Designing a minibinder for ribosomal protein L11 methyltransferase

The target is a 50S ribosomal protein L11 methyltransferase from the Terrabacteria group, or possibly one domain of it.

Target sequence: MTRYYALVLVPEDVPEDEACDAAFDLLSPFILTDSGQPEDAKFDYLLDPEDISVIGEDEGDRNVWRAGDIADKLGQLQVEAIVTPDGRWHEVEPGQMWDDEAWVAKGGEILLRQPGCLALRHVLHT

The starting binder, 81 residues long: SAEFMASLERAADLIREARATGDYEKLKRELTEVLRALNPRQVAQALRFVKQLLKREPFSEGVKEALREVFRPLIAEIMAQ

This is the structural model for those sequences.
């Protein structure tokens, strides 16, 4: 099983009730079956934050935040990729995991550049 | 595949039937059977299909809650893998 968490930062002006669809649009160029450029593909299917939250009955399993609120705790979220509003894909370097200090620092910096954006955590499968 | 498309059509039929009849137990039982025949990728695709259906047609909270009860264990299995 090869799956991982990714955060998608949607533009700050996207309403919360549209955020999951906006995040999907930002991810769609990277889906193996939907990518117009196969070399850009990163995963074959996803579960969005709403789908993940269905199993999080205890409310401890949040998957949506403001980016600025989680920049200092990124290493607790098991995230190995961040997609920014401009559509760029940022990810751990080969051999790094979600809690690697260099990745956590880089990811936190990315989040602090966009502190008002909604950050939506997805499960991606490869 | 034709089988997967038939499964999605069956799911839509079950969901609309539950809207019309209020028989949420039938929806849960029969939709679970449809989805258990699918692989994880297909389950994820089916979930997206159902969510789009819910956006385009009016469904009661009873239908929506039944759907959560069907998908929750399947999503948990996907997450556990």
């Amino acid at each position: 099983m090869t799956r991982y968490y990714a955060l998608v930062l949607v533009p700050e002006d996207v309403p919360e009730d549209e955020a999951c669809d906006a995040a999907f649009d930002l991810l769609s160029p990277f889906i193996l079956t939907d990518s117009g450029q196969p070399e850009d593909a990163k995963f074959d299917y996803l579960l969005d934050p709403e789908d993940i939250s269905v199993i999080g009955e205890d409310e401890g399993d949040r998957n949506v935040w403001r980016a600025g609120d989680i920049a200092d705790k990124l290493g607790q979220l098991q995230v190995e990729a961040i997609v920014t509003p401009d559509g760029r894909w940022h990810e751990v370097e080969p051999g790094q995991m979600w809690d690697d200090e260099a990745w956590v620092a880089k990811g936190g910096e990315i989040l602090l550049r966009q502190p008002g954006c909604l950050a939506l955590r997805h499960v991606l499968h490869t | 595949s034709a089988e997967f498309m038939a499964s999605l059509e069956r799911a839509a039929d079950l969901i609309r039937e539950a809207r019309a009849t209020g028989d949420y137990e039938k929806l849960k039982r029969e939709l679970t059977e449809v989805l258990r025949a699918l692989n994880p990728r297909q389950v994820a695709q089916a979930l997206r299909f159902v969510k789009q259906l819910l956006k385009r047609e009016p469904f009661s909270e009873g239908v929506k809650e039944a759907l959560r009860e069907v998908f929750r264990p399947l999503i948990a299995e996907i997450m556990a893998q």

The site spans helices, strands and loops of the target. It mixes acidic residues (Asp21, Asp44, Asp48, Glu50, Asp51) with aromatic and aliphatic ones, including Phe24, Tyr45, Leu47, Ile55 and Val123. The binder meets it with helices 3 and 4.

All structures and outcomes here are computed, with each verdict coming from a modelled interface rather than a measurement. Each candidate is made from the best design so far and compared with it. Below, residues belong to the binder unless marked as the target's.

1. Arg48, in helix 3, rests against target Phe24 and forms a salt bridge with target Asp48, while Ala80 grazes target Arg3. Is the binder worse after swapping Arg48 to Leu and Ala80 to Gly? Prediction: yes, it binds worse. No reliable bound structure emerges. Losing the charge pair could explain this, but glycine may also loosen helix 4.

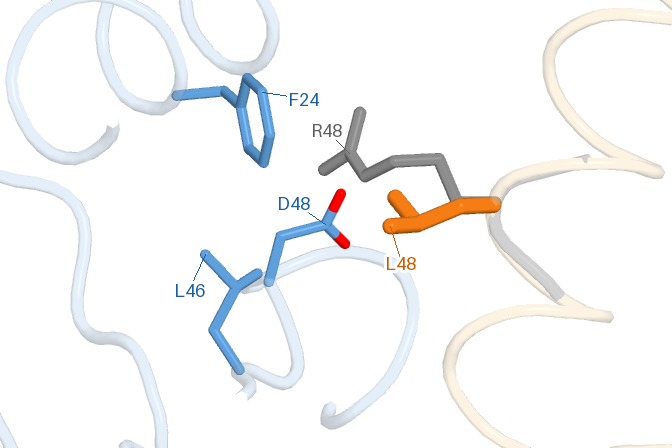
Arg48 to Leu beside target Phe24, Leu46 and Asp48, with the old side chain gray, the new one orange and target residues blue. Dashes in these pictures mark polar contacts in a single prediction; a bond that most other predictions lack is treated as absent in the text.

2. Ile78, in helix 4, lies against target Leu47. Would skipping Ile78 to His mean missing a better binder? Prediction: no, binding declines. The binder's placement becomes uncertain. A polar ring is probably a poor partner for leucine's hydrocarbon side chain.

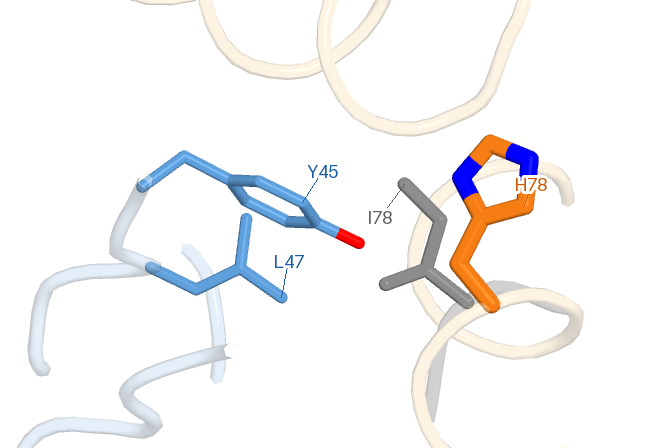
Ile78 to His, with target Tyr45 and Leu47.

3. Pro40 sits against target Tyr45, and Arg48 engages target Phe24 and Asp48. True or false: Pro40 to Tyr with Arg48 to Gly changes binding very little? Prediction: false, binding deteriorates. The new contacts are unclear. Glycine removes arginine's side chain and may weaken helix 3, though the bulky tyrosine could also be responsible.

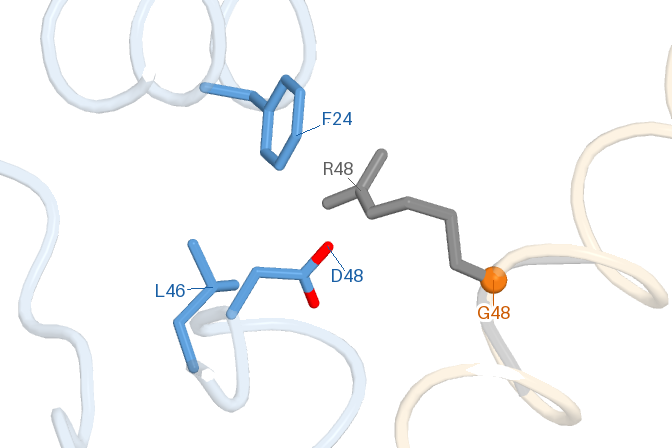
Arg48 to Gly, with target Phe24, Leu46 and Asp48.

4. Ala44 lightly brushes target Tyr45, Leu46 and Leu47. Met79, in helix 4, nestles among target Leu47, Ile55 and Val123 and makes a backbone hydrogen bond to target Arg3. Does Ala44 to Phe with Met79 to Val make the binder stick better? Prediction: no, binding gets worse. The modelled complex is unreliable. Phenylalanine may crowd the interface, or valine may lack methionine's reach.

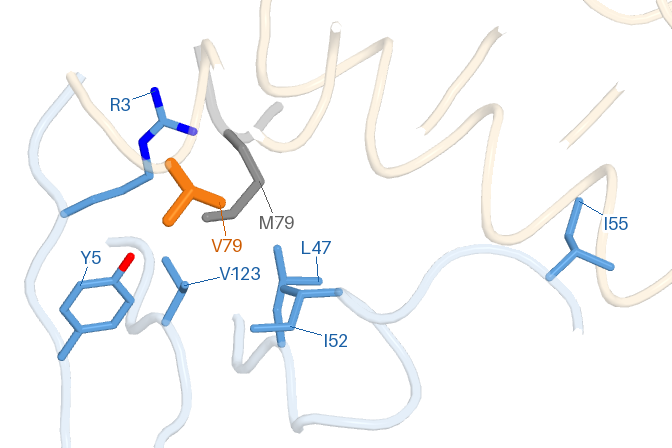
Met79 to Val, with target Arg3, Leu47, Ile55 and Val123.

5. On helix 3, Ala44 skims the target strand and Lys55 pairs with target Asp21. Is the binder worse after Ala44 to Met and Lys55 to Tyr? Prediction: yes, it binds worse. It cannot be placed with confidence. A lost salt bridge and extra bulk at position 44 are both plausible causes.

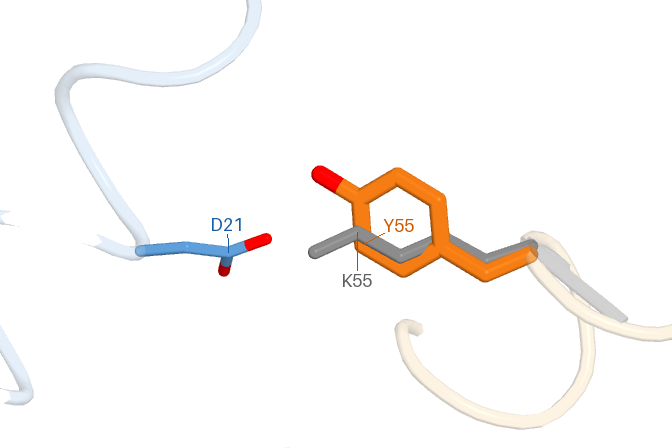
Lys55 to Tyr, with target Asp21.

6. Ala44 only brushes the target, whereas Met79 contacts target Leu47, Ile55 and Val123. Would dropping Ala44 to Ser with Met79 to Ala mean missing a better binder? Prediction: no, binding declines. No dependable contacts emerge. Alanine probably leaves the hydrophobic patch uncovered, although serine may contribute.

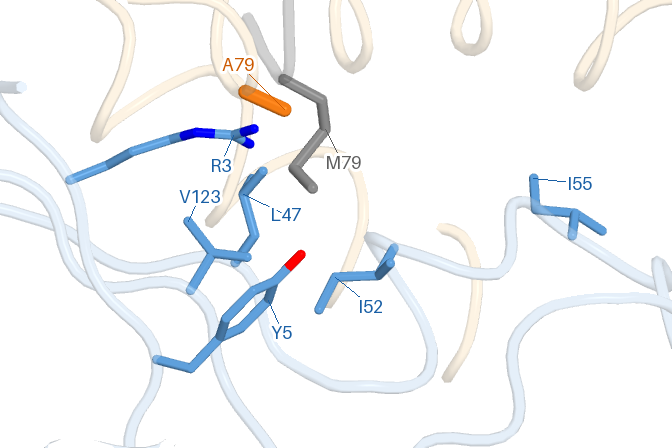
Met79 to Ala, with target Arg3, Leu47, Ile55 and Val123.

7. Arg41, early in helix 3, leans on target Tyr45. True or false: Arg41 to Lys makes little difference? Prediction: false, binding improves greatly. Lysine keeps the tyrosine contact and adds both packing and a salt bridge with target Asp44. Since the charge is unchanged, the likely advantage is geometry, with the shorter side chain placing its charge where the aspartate can meet it. This becomes the best design so far.

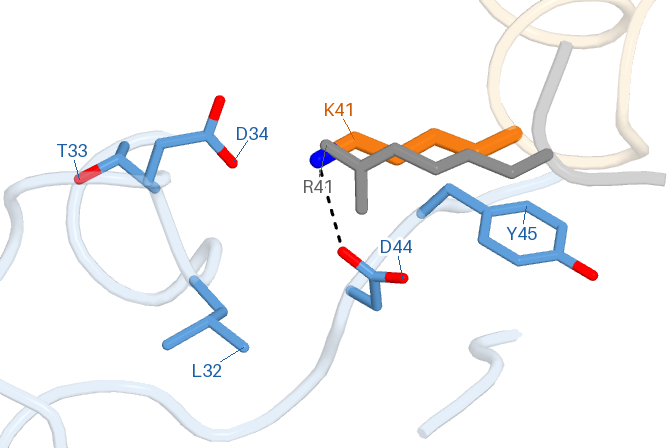
Arg41 to Lys, with target Leu32, Asp34, Asp44 and Tyr45.

8. Lys41 now touches target Tyr45 and pairs with target Asp44. Does Lys41 to Asn make the binder stick better? Prediction: no, binding gets far worse. The bound arrangement is uncertain. Short, neutral asparagine cannot form the salt bridge, which probably explains the drop.

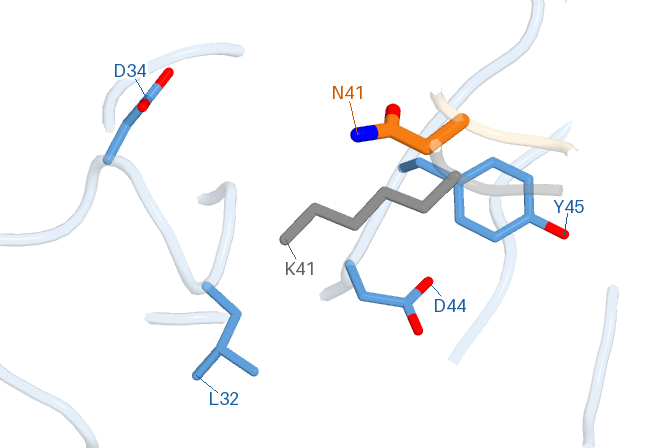
Lys41 to Asn, with target Leu32, Asp34, Asp44 and Tyr45.

9. Met5, in helix 1, has no consistent target contact, while Gln52, in helix 3, hydrogen bonds to target Asp21. Is the binder worse after Met5 to Gln and Gln52 to Ile? Prediction: yes, far worse. No trustworthy complex results. Isoleucine's side chain cannot donate that hydrogen bond, making it the likelier cause, but the swaps are not separated here.

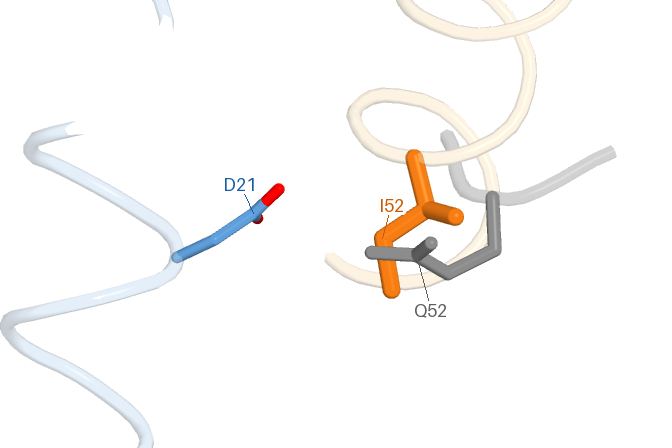
Gln52 to Ile, with target Asp21.

10. Ile75, in helix 4, fits against target Asp51, Val54 and Ile55. Would leaving out Ile75 to Thr mean missing a better binder? Prediction: no, binding declines sharply. The binder's position is unresolved. Threonine keeps the branched shape but is smaller and polar, so it likely covers this largely hydrophobic surface poorly.

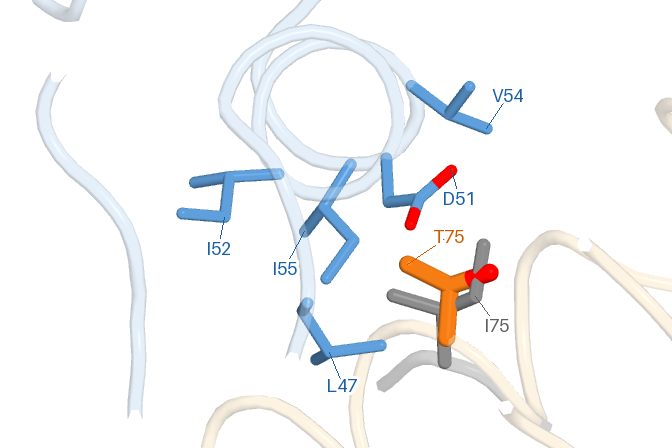
Ile75 to Thr, with target Leu47, Asp51, Val54 and Ile55.

11. Arg48 spans target Phe24 and Asp48. True or false: Arg48 to Lys barely changes binding? Prediction: false, binding deteriorates badly. The new contacts cannot be assigned, but positive charge alone seems insufficient. Arginine's length and flat guanidinium group may suit the aromatic ring, and lysine, leucine and glycine all lack that combination.

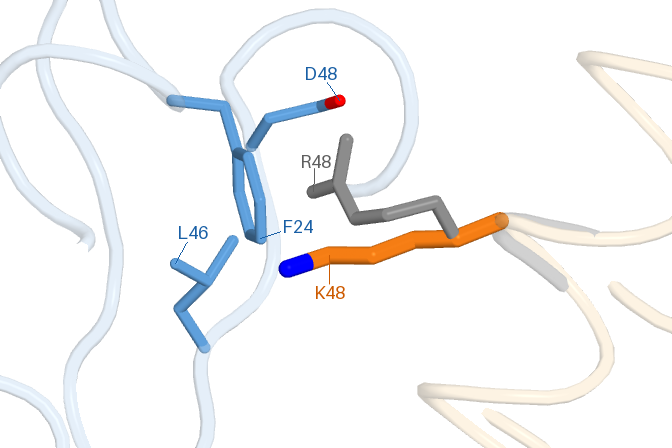
Arg48 to Lys, with target Phe24, Leu46 and Asp48.

12. Ile78 contacts target Leu47. Does Ile78 to Val tighten binding? Prediction: no, binding gets much worse. The model finds no convincing placement. Valine is still hydrophobic and only one carbon smaller, so this and the histidine result suggest a need for both reach and nonpolar character.

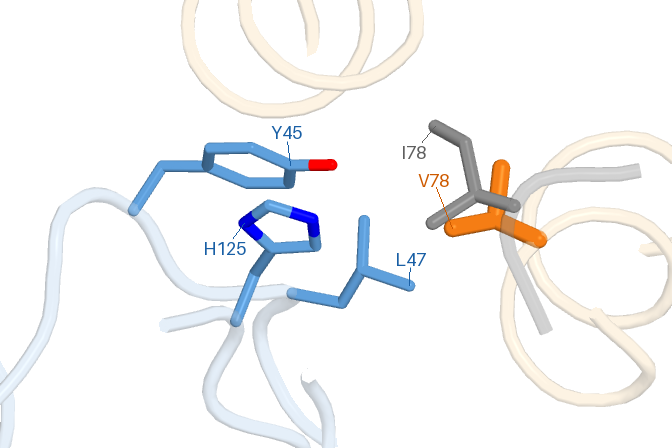
Ile78 to Val, with target Tyr45, Leu47 and His125.

13. Lys41 meets target Asp44 and Tyr45. Is the binder worse after Lys41 to Gln? Prediction: yes, far worse. The interface is again uncertain. Glutamine is longer than asparagine but also neutral. Taken with the arginine comparison, this suggests that the position needs a precisely placed positive charge.

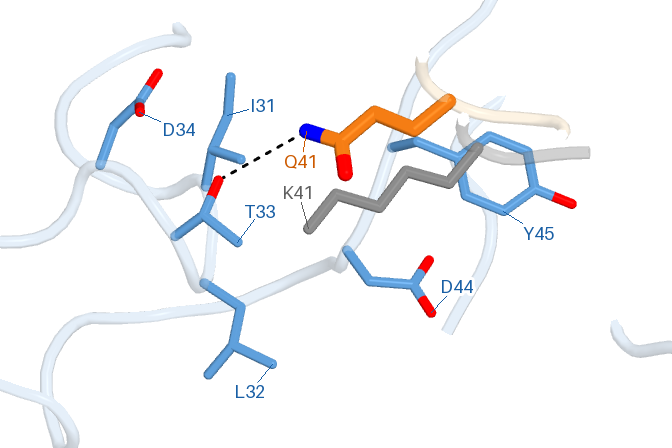
Lys41 to Gln, with target Leu32, Asp34, Asp44 and Tyr45.

14. Lys55 forms a salt bridge with target Asp21. Would passing over Lys55 to Asn mean missing a better binder? Prediction: no, binding falls steeply. There is no reliable structure to inspect. This single swap points to the lost charge pair, which would also fit the earlier tyrosine candidate.

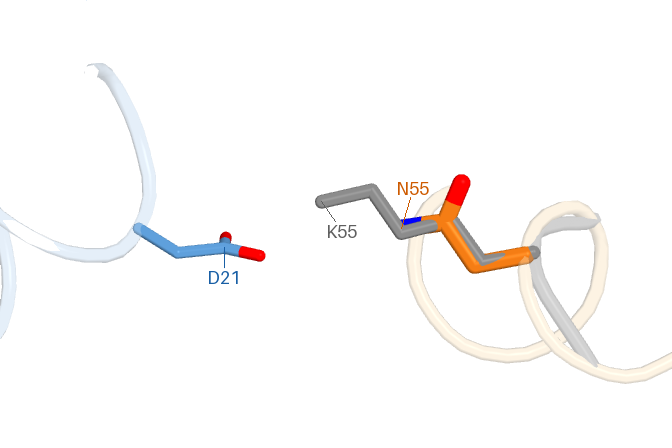
Lys55 to Asn, with target Asp21.

15. Neither Met5 nor Asn39, in the loop before helix 3, touches the target consistently. True or false: Met5 to Gln with Asn39 to Ser changes binding very little? Prediction: false, binding improves. Neither new residue makes a lasting contact, so contacts do not explain the gain, and neither swap can take sole credit. Both carry forward. Since Gln5 is tolerated here, Ile52 looks more suspect in candidate 9.

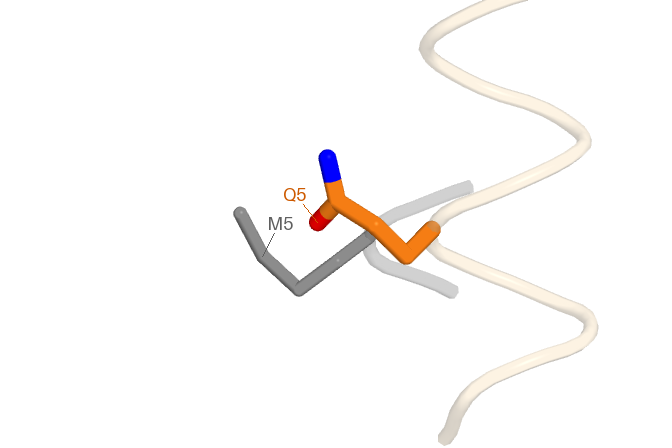
Met5 to Gln, with no target residue near enough to draw.

16. Met79 sits among target Leu47, Ile55 and Val123, its backbone hydrogen bonded to target Arg3. Does Met79 to Ala alone make the binder stick better? Prediction: no, binding gets far worse. The complex becomes uncertain. Alanine could still offer the backbone bond, so lost side chain packing is the likely cause.

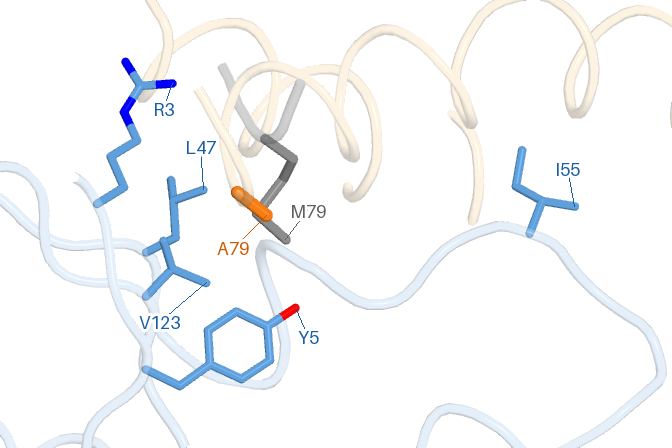
Met79 to Ala, with target Arg3, Tyr5, Leu47, Ile55 and Val123.

17. Ala76, in helix 4, just grazes target Ile55. Is the binder worse after Ala76 to Lys? Prediction: no, it binds better. Lysine makes the same light contact, while Met79 gains packing against target Ile52 and Ala44 loses its packing against target Tyr45. A small shift in seating or general attraction to the acidic target may help, though no new salt bridge appears. The swap is kept.

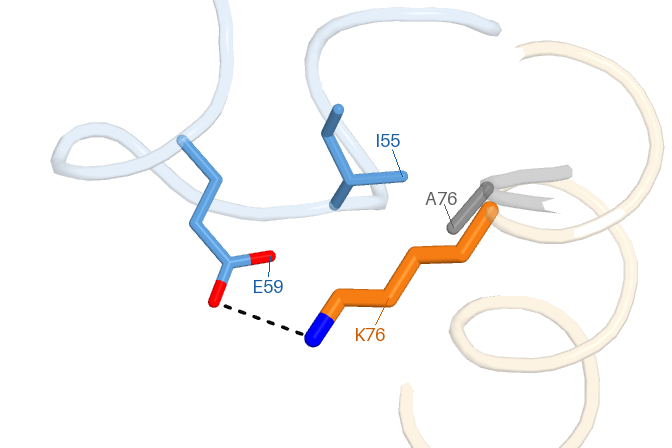
Ala76 to Lys, with target Ile55 and Glu59.

18. Ile75 now rests against target Leu47 and Ile55. Would dropping Ile75 to Met mean missing a better binder? Prediction: no, binding declines sharply. No clear binding mode emerges. Methionine is hydrophobic but unbranched, and threonine is branched but polar, so this spot probably needs both isoleucine's shape and its chemistry.

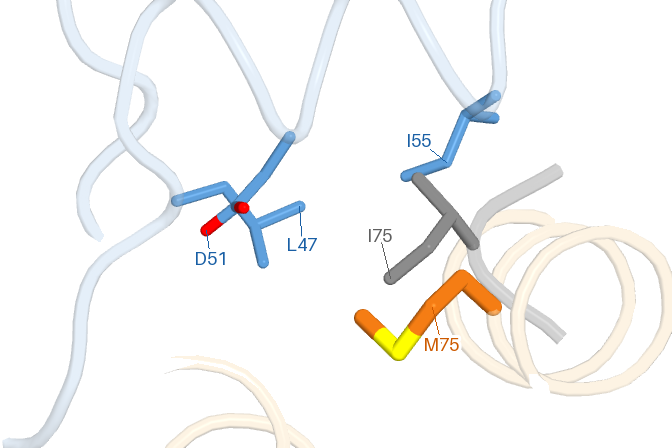
Ile75 to Met, with target Leu47, Asp51 and Ile55.

The best design overall is candidate 17, carrying Met5 to Gln, Asn39 to Ser, Arg41 to Lys and Ala76 to Lys. Its interface is modelled with confidence, and it is predicted to bind far better than the start.

Final sequence: SAEFQASLERAADLIREARATGDYEKLKRELTEVLRALSPKQVAQALRFVKQLLKREPFSEGVKEALREVFRPLIKEIMAQ

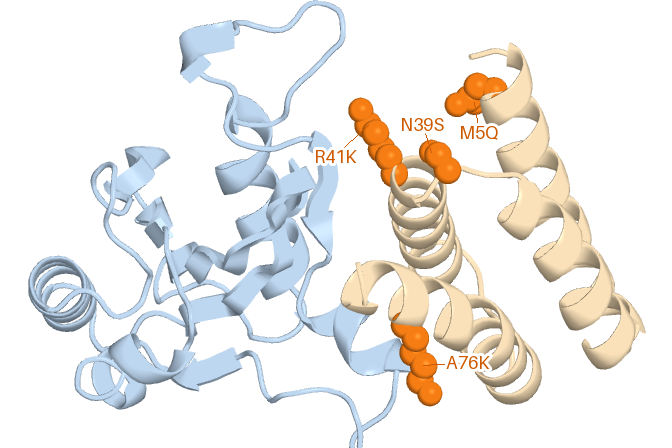
The final complex, with the target pale blue, the binder pale orange and side chains that differ from the start as orange spheres.

So what does this target want? Along helix 3, the predictions favor well-placed positive charges: Lys41 for target Asp44, Lys55 for target Asp21, and Lys51, never varied here, for target Asp48, Glu50 and Asp51. They also favor arginine at 48, which keeps its contact with target Phe24 in the final model, though not its earlier salt bridge. Gln52 adds a hydrogen bond to target Asp21, and Pro40 rests on target Tyr45.

Along helix 4, they favor closely fitted hydrophobic side chains, with Ile75, Ile78 and Met79 gathered around target Leu47 and reaching target Ile52, Ile55, Val123 and His125. Arg72, also unvaried, hydrogen bonds to the backbone of target Val54. Lys76 and the pairing of Gln5 with Ser39 are favored despite little or no direct contact.

The predictions argue against neutralizing Lys41 or Lys55, shrinking the hydrophobic trio, or making its isoleucines polar. They also warn against treating similar residues as interchangeable: lysine is favored over arginine at position 41, and the reverse holds at 48.